Engineer: A phenylalanine on a strand of the target offers an aromatic ring for a binder to cover. The target is cell envelope opacity-associated protein A from Vibrio, possibly just one domain: MSEQRTQAQTALKSSAWQEYVVRQGDTLSQVFRNNELPLTDINALVKVEGSDKPLSQIQAGQLIRFKLAENGQLDILQLERNNQSVMFFRLSDGGFGRSK

The starting binder is a nanobody: QVQLQESGGGLVQPGGSLRLSCAASGSSLRIARAGWYRQAPGKQREQVATIISPSGINYADSVKGRFTISRDNAKNTVYLQMNSLKPEDTAVYYCNAVVSIGGREFEESWGQGTQVTVSS

Predicted complex (target, then binder):
């Protein structure tokens, strides 16, 4: 019971989402730089983005939401397009998976 | 609001097996990611296994070949089958899920945890 304080604090911290609206001229690299996200995660995300290439074909005006894990690494990346969401999730092996 | 309830923990001998369950309750759920995490005393919480809809299963190296994550979509339940348990698997196991509750809305929820103890 008394040890649940750390769990609650961790849950609140890990539930924080950040948002970014893609600007004219932004590349995915610039989006990551502007949000202090490591460029190495871009390679892992692009490998699993699928044939419709939503991340490689990012467009101005699109909303990106993301969530960091408690260790500061990118955990979840959400891209909104055409009133639909494409989500990418950090995996146990350090890569990403795409969910529809 | 999505609620997660874990069950199936307990005391087991080394080499034994346990099956953890995590039932998600709420209306109009679509689970985008579910996973099992564990935290041993004095250590940070670590990711044990994840399952991503519609496919994609991943395990921590320490449990590969011994643990199996699965889901029953009809019951909105995620399972962790734990075989060949070792004392180092002793921890509180937490279920985590990210669910779509409509349109662009996603909700992350955590269970309260279930204790697994592997001891002679």
């Amino acid at each position: 019971m008394s040890e649940q304080r750390t769990q609650a604090q961790t849950a609140l911290k890990s539930s924080a989402w950040q948002e970014y609206v893609v600007r004219q001229g932004d590349t995915l690299s610039q989006v990551f730089r502007n949000n202090e996200l490591p460029l190495t995660d871009i390679n892992a995300l692009v490998k699993v983005e699928g044939s419709d290439k939503p991340l490689s074909q990012i467009q101005a005006g699109q909303l990106i939401r993301f969530k960091l894990a408690e260790n500061g690494q990118l955990d979840i990346l959400q891209l909104e397009r055409n009133n639909q969401s494409v989500m990418f999730f950090r995996l146990s092996d350090g890569g990403f998976g795409r969910s529809k | 609001q999505v609620q997660l309830q874990e069950s199936g923990g307990g005391l087991v001998q080394p080499g034994g097996s346990l099956r953890l369950s995590c039932a998600a309750s709420g209306s109009s759920l679509r689970i985008a990611r579910a996973g099992w995490y564990r935290q041993a005393p004095g250590k940070q919480r670590e990711q044990v296994a994840t399952i991503i809809s519609p496919s994609g299963i991943n395990y921590a190296d320490s449990v590969k070949g011994r643990f199996t994550i699965s889901r029953d979509n009809a019951k909105n339940t995620v399972y962790l089958q734990m075989n060949s348990l070792k004392p180092e698997d002793t921890a509180v196991y937490y279920c985590n899920a990210v669910v779509s509750i409509g349109g662009r809305e996603f909700e992350e929820s955590w269970g309260q945890g279930t204790q697994v103890t592997v001891s002679s």

Analyst: That ring is the target's F89. Numbering runs sequentially along each chain, without an antibody scheme. All structures and binding effects here are computed, not measured.

Engineer: The start is our working design, and edits always name binder residues. Do R33N in CDR1 and N58H in CDR2 strengthen its hold?

Analyst: No, predicted binding gets weaker. R33 pairs with the target's D75 and lies against I76 and F89, while N58 hydrogen-bonds to the target's backbone at S92 and D93. Asparagine lacks arginine's charge and reach, and histidine may crowd that loop, but the candidate has no reliable placement to confirm either.

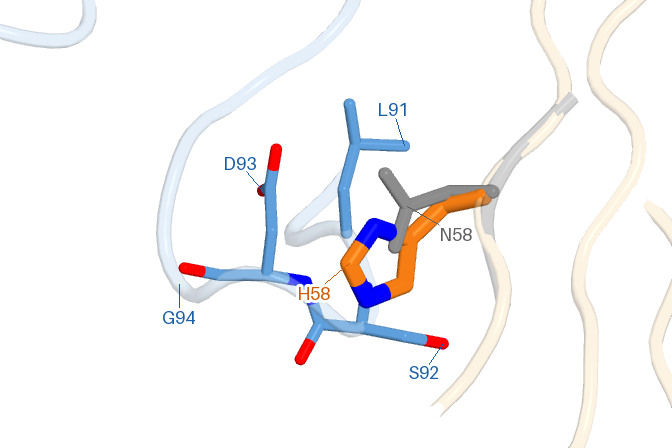
N58H laid onto the earlier pose near target L91, S92 and D93, with the old side chain gray, the new orange and target residues blue. Dashes in these pictures mark polar contacts in a single prediction; the text follows the consensus of the predictions, so the two can differ.

Engineer: With R33K and, in CDR3, F106Y, does it bind more tightly or more loosely?

Analyst: Much more tightly, by prediction, so both edits carry forward. K33 keeps the target's F89 but loses D75 and I76. Y106 stays against the target's S85 and M87, leaving Q78. New hydrogen bonds join binder Q47 to target R90's backbone, and binder R104's backbone to target S85. These may help, but neither edit alone can take credit.

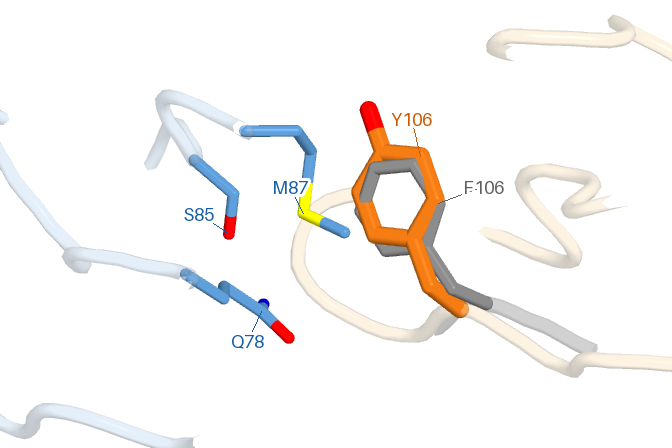
F106Y beside target Q78, S85 and M87.

Engineer: Is the candidate with A32H and R104L a weaker or stronger partner?

Analyst: Far weaker, the predictions suggest, with an uncertain pose. A32 in CDR1 rests on the target's F89, where histidine may not fit. R104 in CDR3 forms a salt bridge with the target's E80, which leucine cannot make.

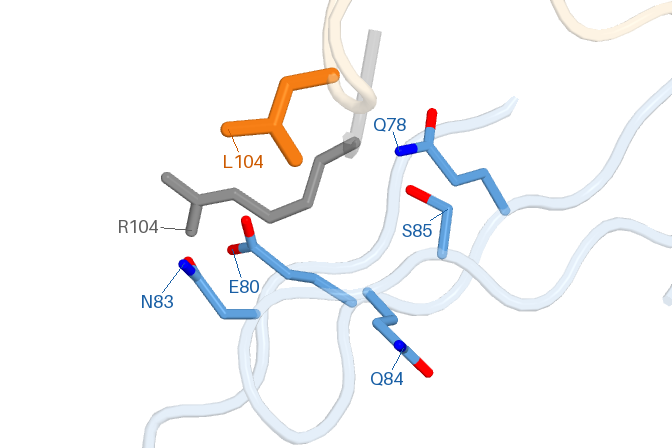
R104L near target Q78, E80 and S85.

Engineer: Do I52P and S55R, both in CDR2, outperform the working design?

Analyst: No, they are predicted to underperform badly, and no trustworthy pose emerges. I52 covers the target's F89, G97 and S99, and S55 hydrogen-bonds to target R98's backbone. Proline may distort the binder's strand, and arginine would bring positive charge near another arginine.

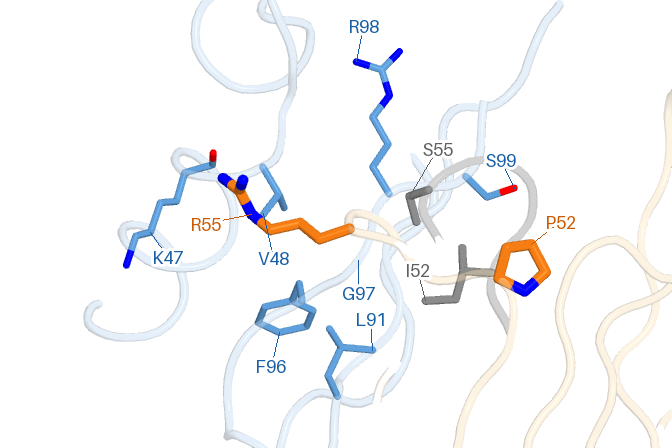
I52P and S55R laid onto the earlier pose near target L91, G97, R98 and S99.

Engineer: With S55E, Y59F and V98A, is binding tightened or loosened?

Analyst: Greatly loosened in the model, which cannot settle on a placement. Alanine offers the target's F89 less surface than the binder's V98, and glutamate may disturb S55's hydrogen bond. Binder Y59 bonds to target S92 through its backbone, so losing its hydroxyl explains little.

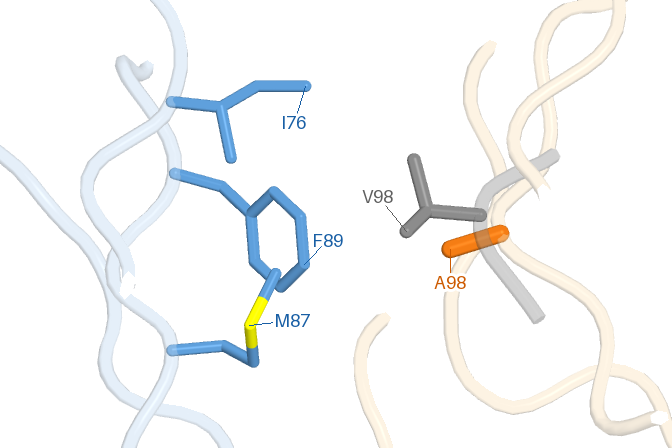
V98A laid onto the earlier pose near target I76, M87 and F89.

Engineer: Which direction does binding take with A32G, N58R and R104K?

Analyst: Steeply downward, as computed, with the pose in doubt. Glycine removes the methyl touching the target's F89, and arginine may be too long for N58's place beside target L91 and S92. Lysine keeps a charge for the target's E80, so that edit need not be the cause.

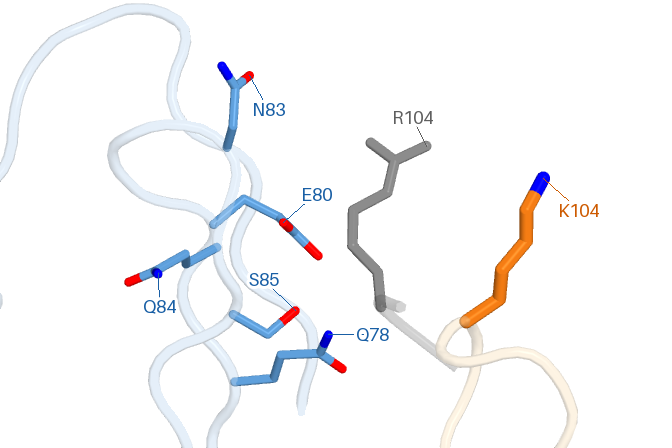
R104K near target Q78, E80 and S85.

Engineer: Do K33R, N58S and V98I strengthen the hold?

Analyst: Yes, predicted binding strengthens, and this becomes the working design. R33 regains the target's D75 and hydrogen-bonds to R90's backbone. S58 trades hydrogen bonds with target S92 for ones with D93, and the larger I98 reaches target I76 as well as F89. Binder A49 and T50 gain backbone hydrogen bonds to target S92, though binder Q47 loses its bond there and S55 its bond to target R98. The smaller serine may let the chains nestle closer, but its share is not isolated.

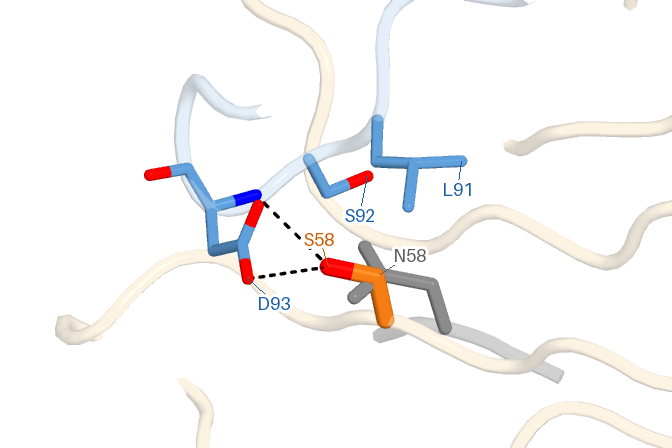
N58S beside target L91, S92 and D93.

Engineer: With S53F, S58G and Y106F, is binding tighter or looser?

Analyst: Much looser, by prediction. Binder F53 retains the backbone hydrogen bond to target S99, but G58 gives up the bonds to target D93 and only grazes that loop. Y106 spans the target's W17, Q78 and M87, whereas F106 keeps only M87. Both thinned patches plausibly contribute.

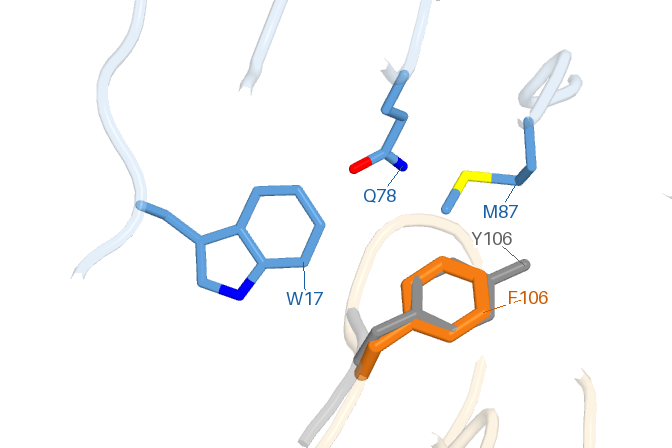
Y106F near target W17, Q78 and M87.

Engineer: Do R33N, Y59L and Y106W make a weaker or stronger partner?

Analyst: A far weaker one is predicted, without a dependable pose. Asparagine again removes the charge facing the target's D75, and tryptophan may overfill the space by its W17 and M87. Binder Y59 now has little target contact to lose.

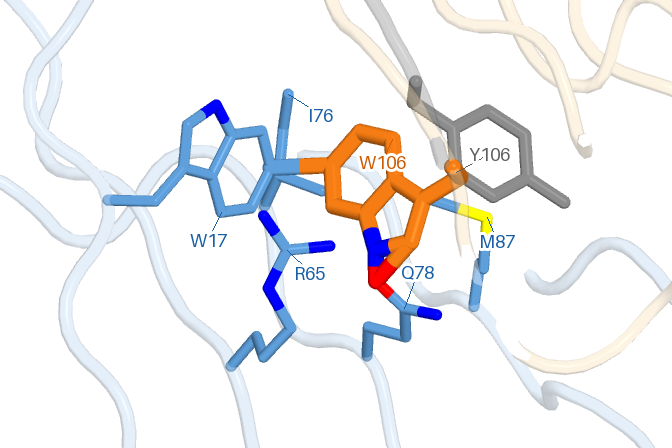
Y106W near target W17, Q78 and M87.

Engineer: Does the candidate with S53H, S58D and I98H outperform the working design?

Analyst: No, it falls far short in the predictions, and its placement is unclear. Aspartate at binder position 58 could repel the target's D93, while H98 would put a polar ring against target I76 and F89. Binder S53 bonds through its backbone, making that edit harder to judge.

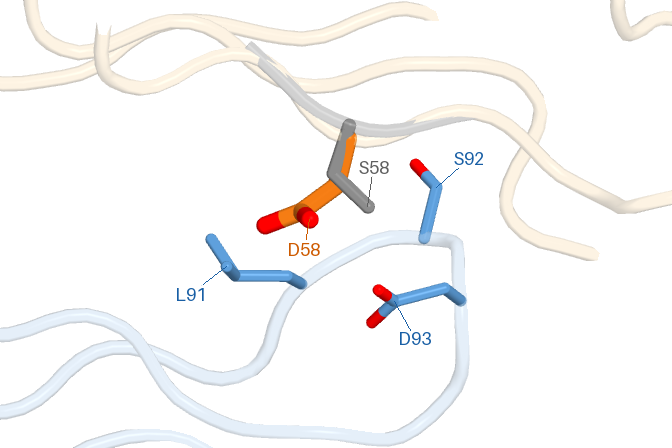
S58D laid onto the earlier pose near target L91, S92 and D93.

Engineer: Do P54S, I98H and R104P tighten or loosen binding?

Analyst: They loosen modelled binding sharply and leave the pose unresolved. Binder P54 only skims target S99 and K100, and H98 again replaces a hydrophobic contact. Proline at binder position 104 lacks both the charge for target E80 and a backbone NH, possibly costing the hydrogen bond to target Q78.

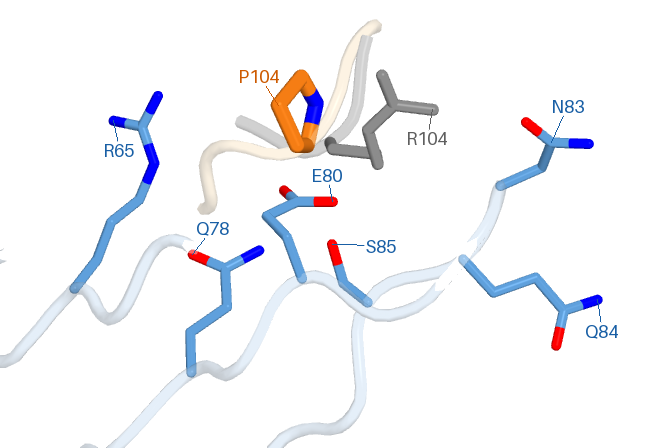
R104P near target Q78, E80 and N83.

Engineer: Which way does binding move with V99A, S100Q and E105I, all in CDR3?

Analyst: Upward: predicted binding improves, and all three edits are kept. None of the old residues contacts the target consistently. The binder's longer Q100 now hydrogen-bonds to the target's K100, which may help. Binder A99 and I105 make no lasting contact, so contacts cannot explain any part they play.

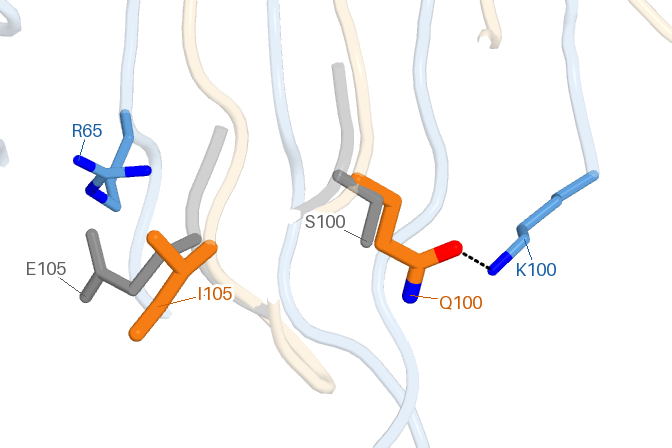
S100Q and E105I with target R65 and K100.

Engineer: Do S58N, R104I and Y106F strengthen the hold?

Analyst: No, computed binding gets much weaker, and the pose shifts. N58 bonds to target S92 instead of D93. I104 still touches target E80 but has no salt bridge, and F106 leaves target W17 and Q78 for R65 and S85, keeping M87. Binder R33 and A49 lose their hydrogen bonds to target R90 and S92, and gains elsewhere apparently do not compensate.

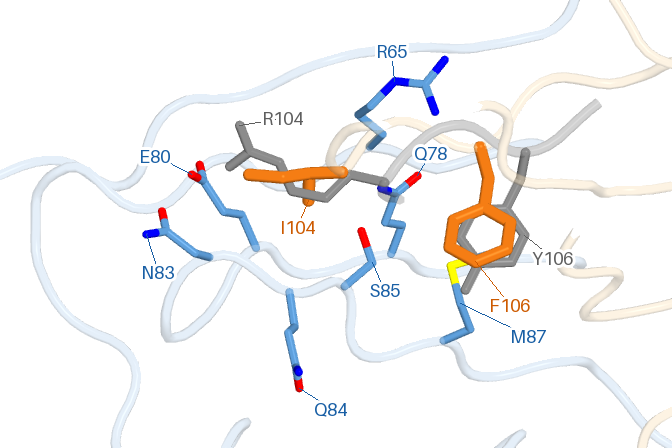
R104I and Y106F near target R65, Q78, E80, S85 and M87.

Engineer: With I52Y and Y59K, is binding tighter or looser?

Analyst: Far looser, by prediction, and in a different pose. I52 fits against the target's F89, L91 and G97, whereas Y52 ends up on S92, suggesting that the ring is too bulky for the original spot. Binder K59 merely brushes target E70.

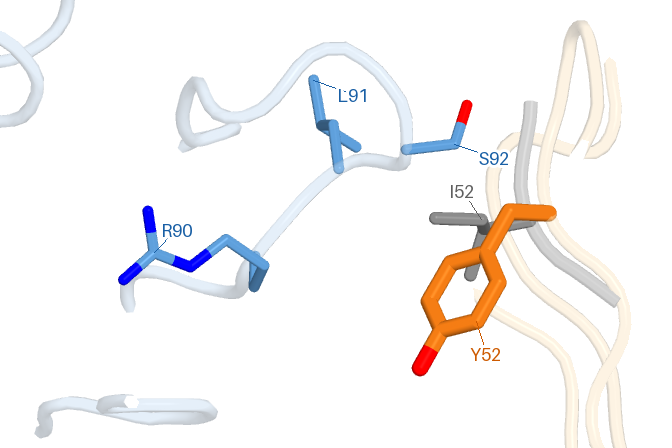
I52Y near target R90, L91 and S92, with the old binder laid onto the new pose.

Engineer: Is the candidate with S53D, S58N and Y106F a weaker or stronger partner?

Analyst: Much weaker, the model indicates, although binder D53 adds a backbone hydrogen bond with target K100. N58 again abandons target D93, F106 loses target W17, and the pose shifts, costing binder R33 and A49 the same hydrogen bonds. R104 is intact this time, which casts suspicion on the shared pair, S58N and Y106F.

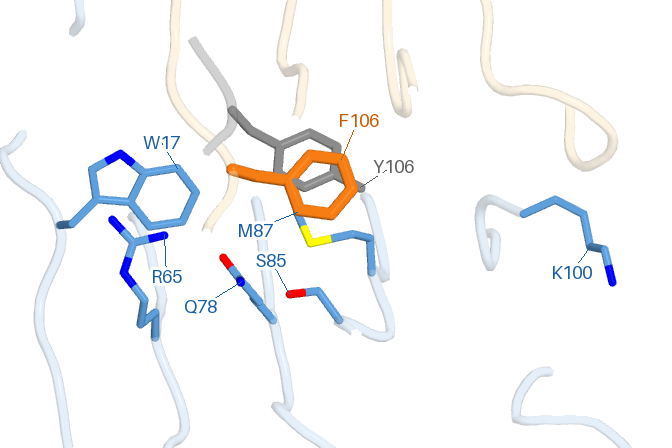
Y106F near target W17, R65, Q78, S85 and M87.

Engineer: Do R33G and I52W outperform the working design?

Analyst: No, they are expected to do far worse, and no credible pose appears. Glycine strips away R33's contacts with the target's D75, F89 and R90, and tryptophan probably crowds the patch that I52 covers.

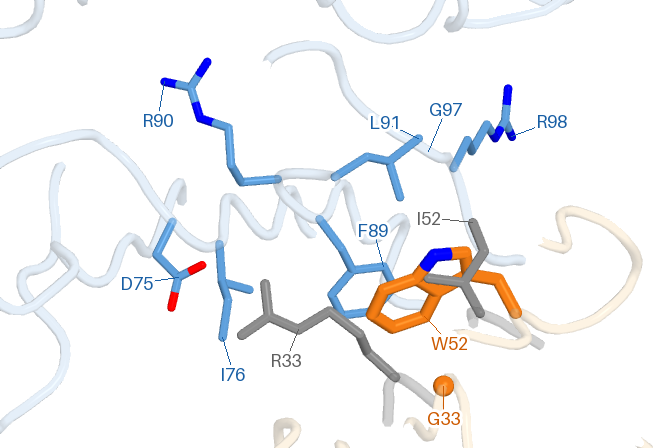
I52W and R33G near target D75, F89, L91 and G97.

Engineer: Which design comes out best?

Analyst: The one carrying N58S, V98I, V99A, S100Q, E105I and F106Y, with R33 restored. It is predicted to bind far better than the start, through a confidently modelled interface: QVQLQESGGGLVQPGGSLRLSCAASGSSLRIARAGWYRQAPGKQREQVATIISPSGISYADSVKGRFTISRDNAKNTVYLQMNSLKPEDTAVYYCNAIAQIGGRIYEESWGQGTQVTVSS

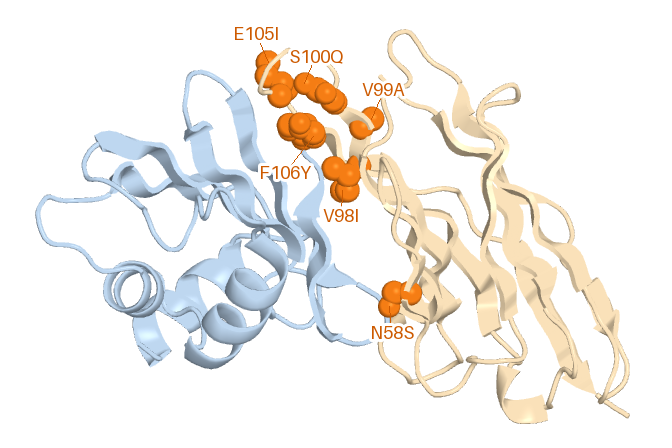
The final complex, with the target pale blue, the binder pale orange and side chains that differ from the start as orange spheres.

Engineer: What does this target want from a binder?

Analyst: The predictions favor compact hydrophobic cover for its F89, from binder A32, I52 and I98. They favor a positive side chain at binder position 33, where arginine reaches target D75, and R104 opposite target E80. Binder R45 and E108 add salt bridges to target E70 and K67.

At the target's S92 and D93 loop, they favor a small hydrogen-bonding residue, S58, supported by binder A49 and T50. Binder Y106 suits target W17, Q78 and M87, and binder Q100 supplies a polar link to target K100.

They disfavor proline or large rings at binder position 52, histidine at 32 or 98, charge or glycine at 58, lost charge at 33 or 104, and replacing Y106. Every candidate combines edits, so each preference remains an inference.